Student: The target is an alcohol dehydrogenase-like N-terminal domain-containing protein from a Chloroflexota bacterium, possibly just one domain of it.

Target sequence: MENKSNEIIKVKKMKAIVYTKYGSPDVLQFKEVEKPTPKDNEVLVKVHAASINAADLDALRGSFQVSRKPRYKILGSDLAGRIEAVGRNVKQFQPSDEIFVDLSECGFGAFAEYVCVPEMI

Starting minibinder, 76 residues: MKELKEKKLKEILKYFKKKKPDSAGFVGYDSEGGSIWVGRYKDGEPKILKVDDIKEAREVIKEIFKEYEKYKKENQ

Computed backbone of the complex, before any changes:
């Protein structure tokens, strides 16, 4: 499958707004993080826009989380974007499709250049 | 190319505000230019600021969240 000449596997990077602890907006950081690769049942979305709404504030505060640390590092529930790639089991979408999605129940992530989204949401 | 994307972004922002009136702002990424767009609503209209400095973008986002908290207090 893989050959040794590709051992320089470049970890593709993207910009994202992350938080490693709950709190006020002062905890938000802009960081370079790994660009995600879609799983078999996911699509990779290039983010065009995301909104800031009550769900994002609740996630940042940890209001609905059982953990003392954020389960998801990247904020953003409202997503508008364009599909760049699809996982091998994806049937309903194809690259270049434009979508609008609410990520509040499936991990957030719209405050980034890219986010993987399950096909069945 | 950039002008077309900006017009589309403003339309998306108006849609977000209509769907979720408590929206205070947005974050957008220019997929072709690598720039960060940060937006605010002023009197219900989207205002877009294109920034090349990550520190500047962070400060605008912090202001958006503070404005959102003020909006919630004033509209309870």

How does this design sit?

Tutor: The structures and binding effects are all computed rather than measured, and may be mistaken. The binder's first strand pairs with the backbone of target A50 and I52. Its first helix rests I12, Y15 and F16 on a patch including target A80 and F100, and nearby binder K20 forms salt bridges with target D78 and D102. The second helix covers target I17, F30, P25 and L57.

Student: What do I36M in the second strand and I64L in the second helix do together?

Tutor: Predicted binding is essentially unchanged, so the start remains the running best. Binder I36 has no persistent partner, whereas methionine reaches target I17 and F30. Leucine at 64 meets target I52 just as isoleucine does. The extra packing brings the pair no clear benefit.

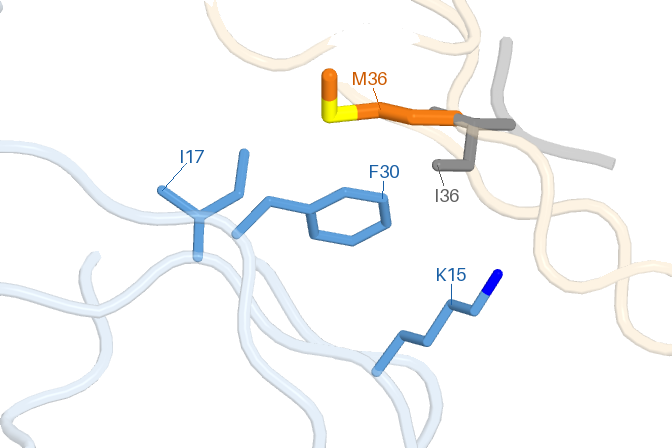
I36M near target K15, I17 and F30, with the old side chain gray, the new one orange and target residues blue. Throughout, dashed lines are the polar contacts of just the one model drawn; some don't hold up in repeat predictions, and the text doesn't count them.

Student: What about I61K, in the second helix?

Tutor: Computed binding goes down. Binder I61 lies against target I17 and F30, while the lysine mutant cannot be placed reliably. A charge is probably unwelcome on this nonpolar patch.

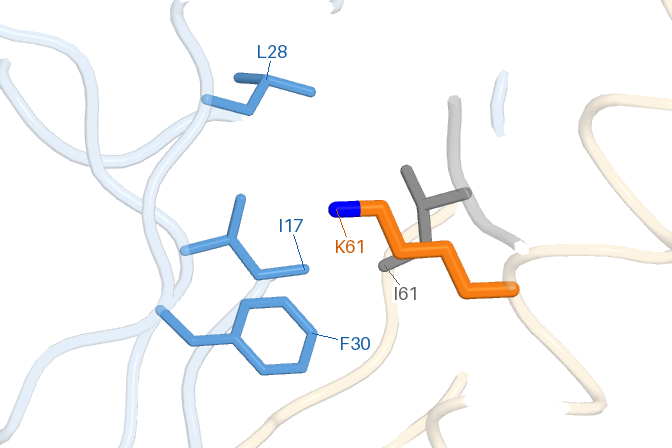
I61K laid onto the earlier design's pose, beside target I17, L28 and F30.

Student: And I61R?

Tutor: It is also a poorer predicted binder, again with an uncertain placement. Both results suggest a cost to replacing the hydrocarbon beside target I17 and F30 with a long, charged side chain that prefers water.

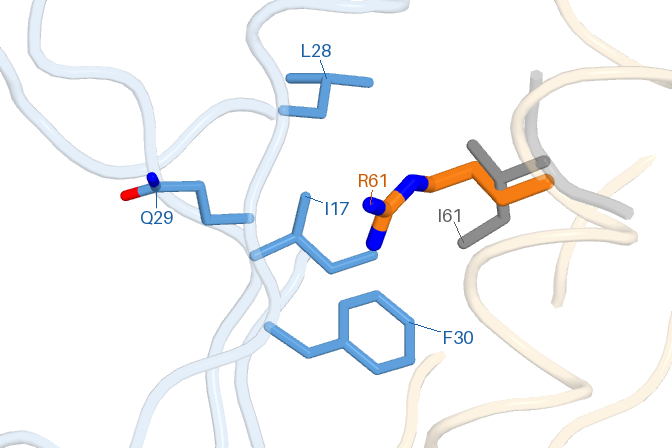
I61R overlaid on the earlier design's pose, with target I17, L28, Q29 and F30.

Student: How does S23E fare, in the loop before the first strand?

Tutor: It is predicted to weaken binding. Binder S23 only grazes target S51, I52 and N53. Glutamate may be too long or too charged for that spot, but the mutant has no dependable pose to check this against.

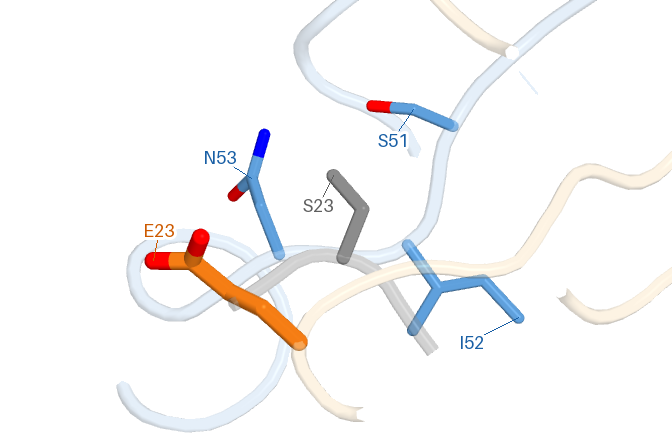
S23E beside target S51, I52 and N53.

Student: What happens with F65E, in the second helix?

Tutor: The modelled interface improves, and this becomes the running best. Binder F65 contacts target P25, L28, I52, L57, L60 and L75. Glutamate keeps only L57 of these, but forms a salt bridge with target R61, which binder E69 gives up. The binder also shifts, adding contacts from its V27 and Y29 to target F111. The new charge pair and seating may together outweigh the lost packing.

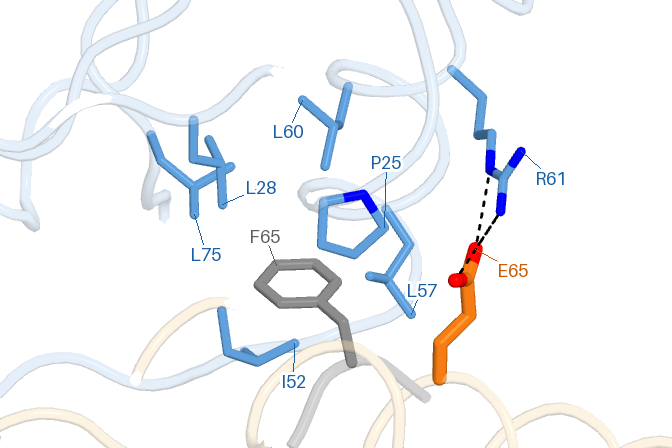
F65E among target P25, L28, I52, L57, L60, R61 and L75.

Student: With E65 in place, what does R58P do in the same helix?

Tutor: Predicted binding is reduced. Binder R58 rests on target P25 and D26 and hydrogen-bonds to the backbone of target D26 and L28. Proline hardly reaches them and cannot donate those bonds. It may also distort the helix.

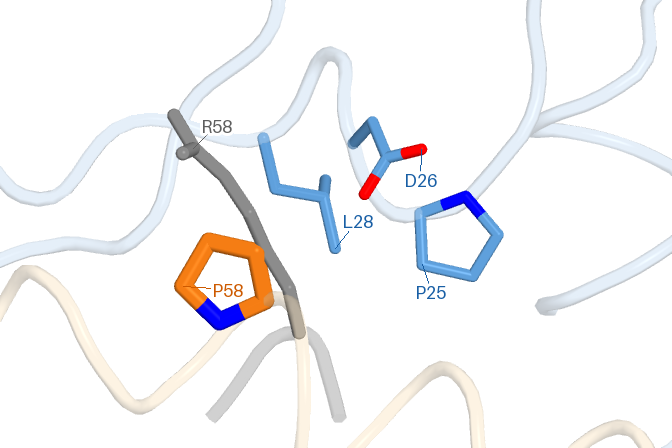
R58P next to target P25, D26 and L28.

Student: And V27N, in the first strand?

Tutor: Computed binding goes down. Asparagine keeps valine's backbone pairing with target A50 and its contact with target F111, and even adds packing on target A50 and S51. However, binder Y29 loses its hydrogen bonds to target F111 and A112. Valine favors strands more than asparagine does, so it may hold this segment in better shape.

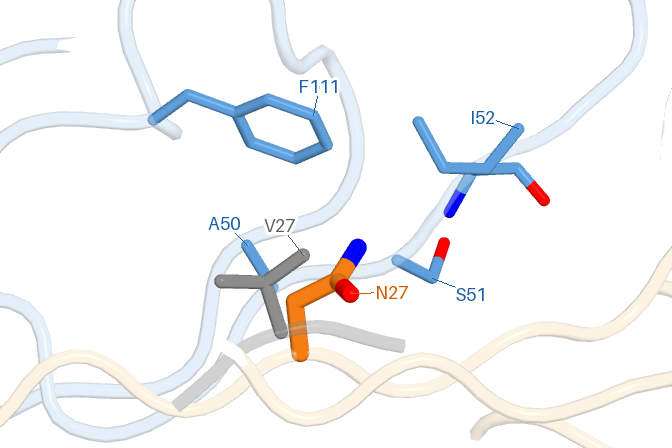
V27N with target A50, S51, I52 and F111.

Student: What about G28L with Y29I, further along that strand?

Tutor: This mutant is a far better predicted binder and becomes the running best. Glycine only brushes target H48 and A49, whereas leucine packs against A49. Isoleucine trades tyrosine's hydrogen bonds to target F111 and A112 for backbone pairing with target H48, and contacts target V47, A112 and E113. Longer strand pairing plausibly helps, though neither substitution can be credited alone.

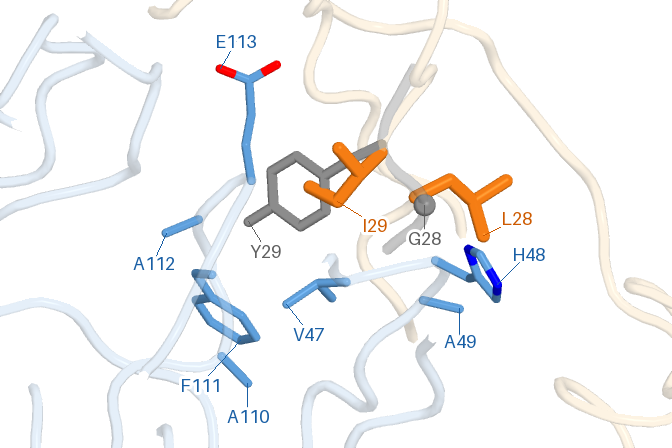
G28L and Y29I near target V47, H48, A49, F111, A112 and E113.

Student: Carrying those forward, what does F16D do in the first helix?

Tutor: The modelled interface deteriorates sharply. Binder F16 spans target A49, A50, S51, D78, L79, A80 and F100, while aspartate finds no lasting contact. Binder K20 also loses its salt bridges to target D78 and D102. The ring appears to be an anchor, and an acid may be repelled by those aspartates.

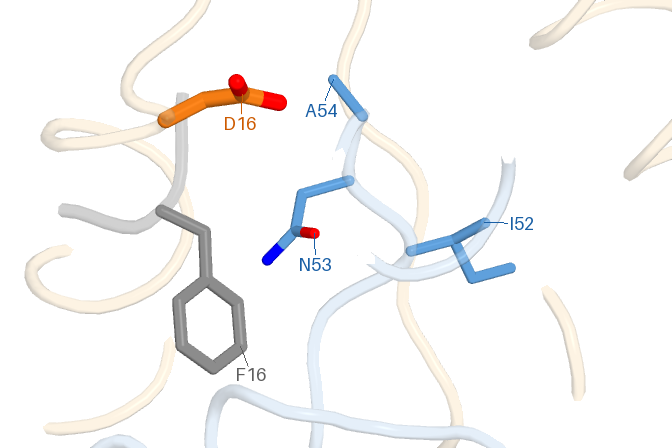
F16D with the old binder laid onto the new pose, showing target I52, N53 and A54.

Student: How do I54Y and R58M fare together in the second helix?

Tutor: Predicted binding is greatly reduced. Binder I54 touches target L28, Q29 and F30, while tyrosine meets target K15, I17 and F30 in a shifted pose. Methionine touches target L28 but lacks arginine's hydrogen bonds to the target backbone. That loss echoes R58P, although the bulkier tyrosine could also contribute.

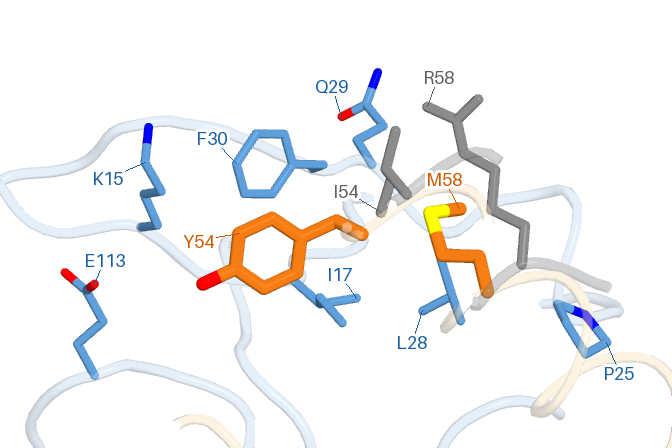
I54Y and R58M with the old binder laid onto the new pose, near target K15, I17, P25, L28, Q29 and F30.

Student: What does F26Y do, in the first strand?

Tutor: It is predicted to weaken binding substantially. Binder F26 skims target A50, S51 and I52. Tyrosine settles against target S51, while binder F16 and S23 lose their contacts with that serine and binder I29 leaves target A112. The added hydroxyl may crowd out its neighbors.

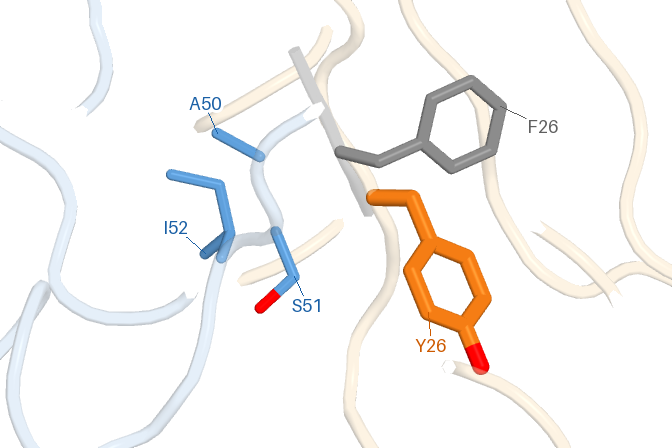
F26Y beside target A50, S51 and I52.

Student: And L4R, near the binder's N terminus?

Tutor: Computed binding stays about level, so the substitution is not kept. Neither leucine nor arginine holds a contact with the target from this loop, which probably explains the tolerance.

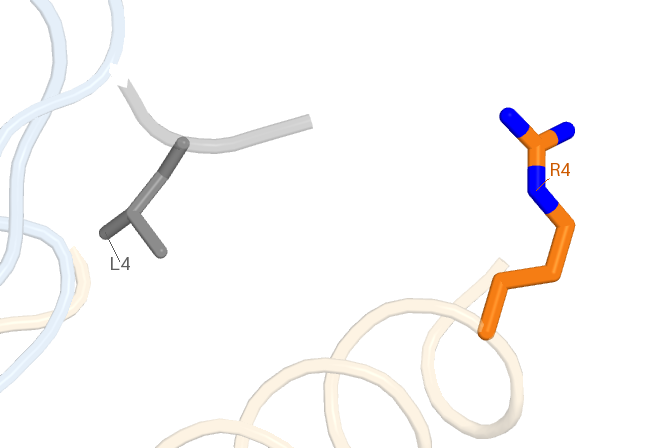
L4R with the old binder laid onto the new pose and no target residue close enough to draw.

Student: What about L4Y combined with V27Y?

Tutor: That mutant is a much poorer predicted binder. Tyrosine at 4 merely grazes target E98. At 27, valine's backbone pairing with target A50 and its packing against target I52 and F111 give way to a faint touch on A50. A ring may be too big for that strand position, but the two substitutions are not separated here.

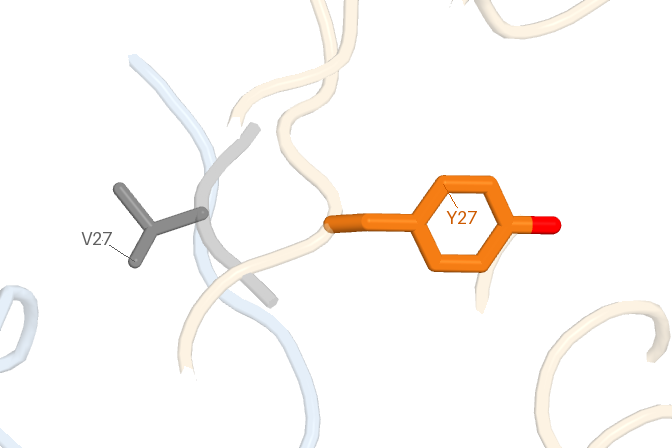
V27Y with the old binder laid onto the new pose and no target residue within drawing range.

Student: What happens with S31A, in the loop after the first strand?

Tutor: Predicted binding is reduced. Serine lightly touches target K46, whereas alanine rests on target E113. Further away, binder S23 loses its hydrogen bond to target S51. These contacts do not clearly explain the decline.

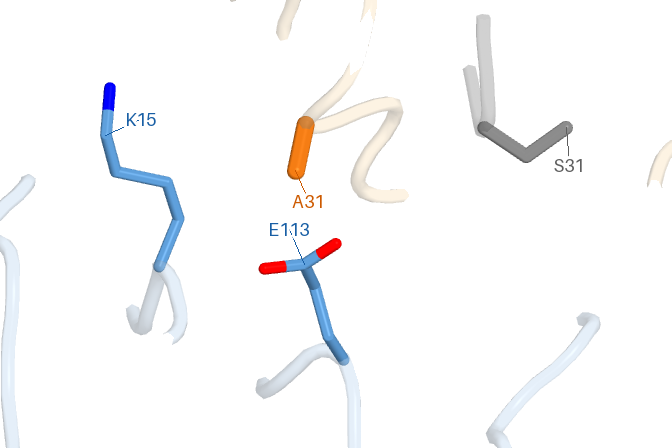
S31A with the old binder laid onto the new pose, near target K15 and E113.

Student: And A24F, at the start of the first strand?

Tutor: Computed binding goes up markedly, making this the running best. In the previous running best, binder A24 scarcely meets target I52, whereas F24 pairs with its backbone. Binder D22 also gains contact with target A54, and binder Y68 hydrogen-bonds to target D58. The ring shows no packing of its own on the target, so it may act by steadying the strand.

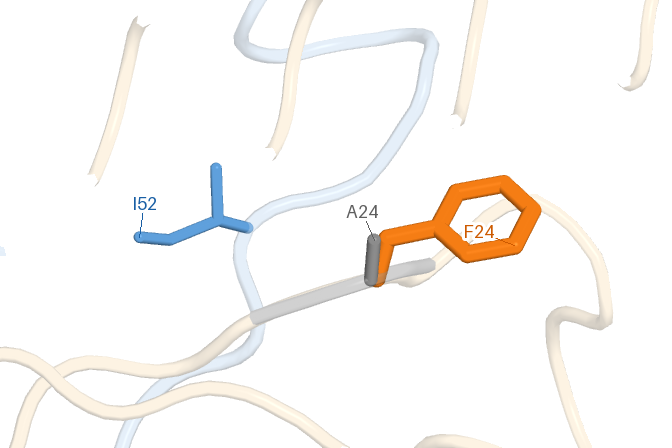
A24F next to target I52.

Student: With F24 kept, what does S23V do?

Tutor: Predicted binding is about the same, so serine stays. Its hydrogen bond to target S51 is replaced by valine's packing on that residue, and binder K20 loses its salt bridge to target D78. Taken with S23E, this suggests that a compact, uncharged side chain matters more here than the hydrogen bond.

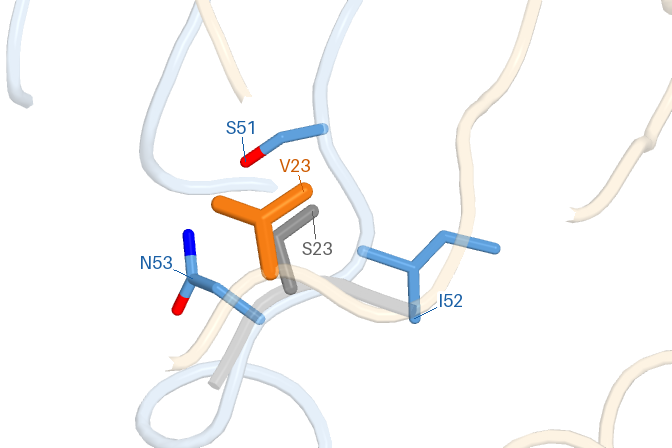
S23V beside target S51, I52 and N53.

Student: How about R58K with E65L, in the second helix?

Tutor: The modelled interface deteriorates. Lysine preserves arginine's hydrogen bonds to the backbone of target D26 and L28. Leucine lies against target L57 and R61 but cannot make glutamate's salt bridge to R61. Losing that bridge is a plausible cause, consistent with F65E, though R58K may share the responsibility.

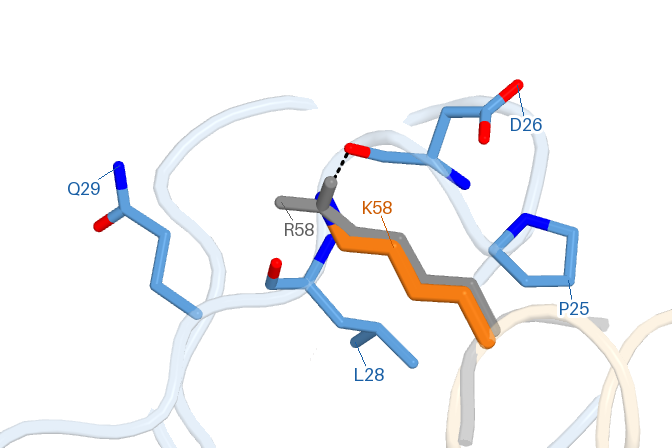
R58K with target P25, D26, L28 and Q29.

Student: What do F24M and I61L do together?

Tutor: Computed binding goes down steeply. Methionine retains the backbone pairing with target I52, and leucine keeps isoleucine's contact with target P25 while adding I52. Binder D22 leaves target A54, and binder E65 leaves target P25. These modest changes do not account for so large a drop or show which substitution causes it.

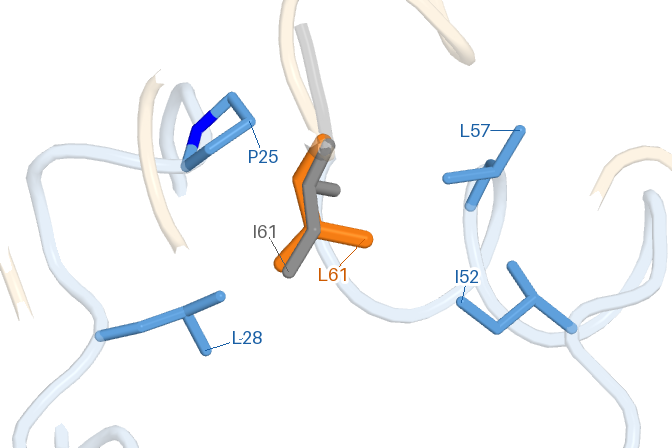
I61L among target P25, L28, I52 and L57.

Student: Which design comes out best overall?

Tutor: The one carrying A24F, G28L, Y29I and F65E. It is a far better predicted binder than the start, and its interface is modelled with confidence.

Its sequence: MKELKEKKLKEILKYFKKKKPDSFGFVLIDSEGGSIWVGRYKDGEPKILKVDDIKEAREVIKEIEKEYEKYKKENQ

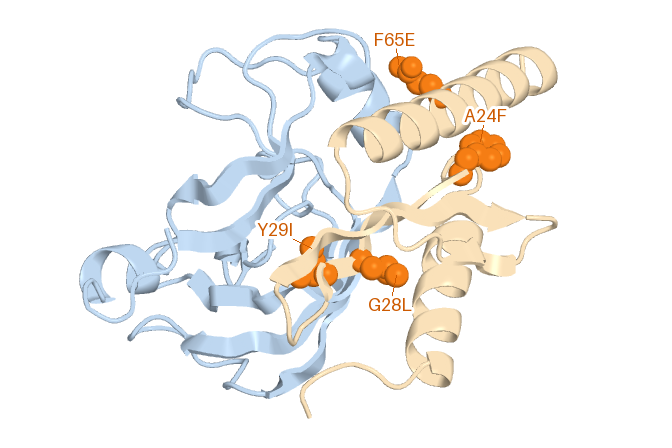
The whole final complex, with the target pale blue, the binder pale orange and side chains that differ from the start as orange spheres.

Student: So what does this target want from a binder?

Tutor: The predictions favor a binder strand paired with the backbone of target H48, A50 and I52. Along it, they prefer phenylalanine at 24 and 26, valine at 27, and leucine and isoleucine together at 28 and 29. In the flanking loops, serine or valine suits 23, and serine does better than alanine at 31.

On one side, they favor aromatic binder F16 on the patch around target A49 and F100, with binder K20 near target D78 and D102. On the other, they favor isoleucine at binder 54 and 61, a hydrogen-bond donor such as arginine at 58 for the backbone of target D26 and L28, and glutamate at 65 facing target R61.

They disfavor aspartate at binder 16, glutamate at 23, tyrosine at 26, asparagine and probably tyrosine at 27, proline at 58 and positive charge at 61. Preferences drawn only from paired substitutions, such as the one at 54, are the least certain.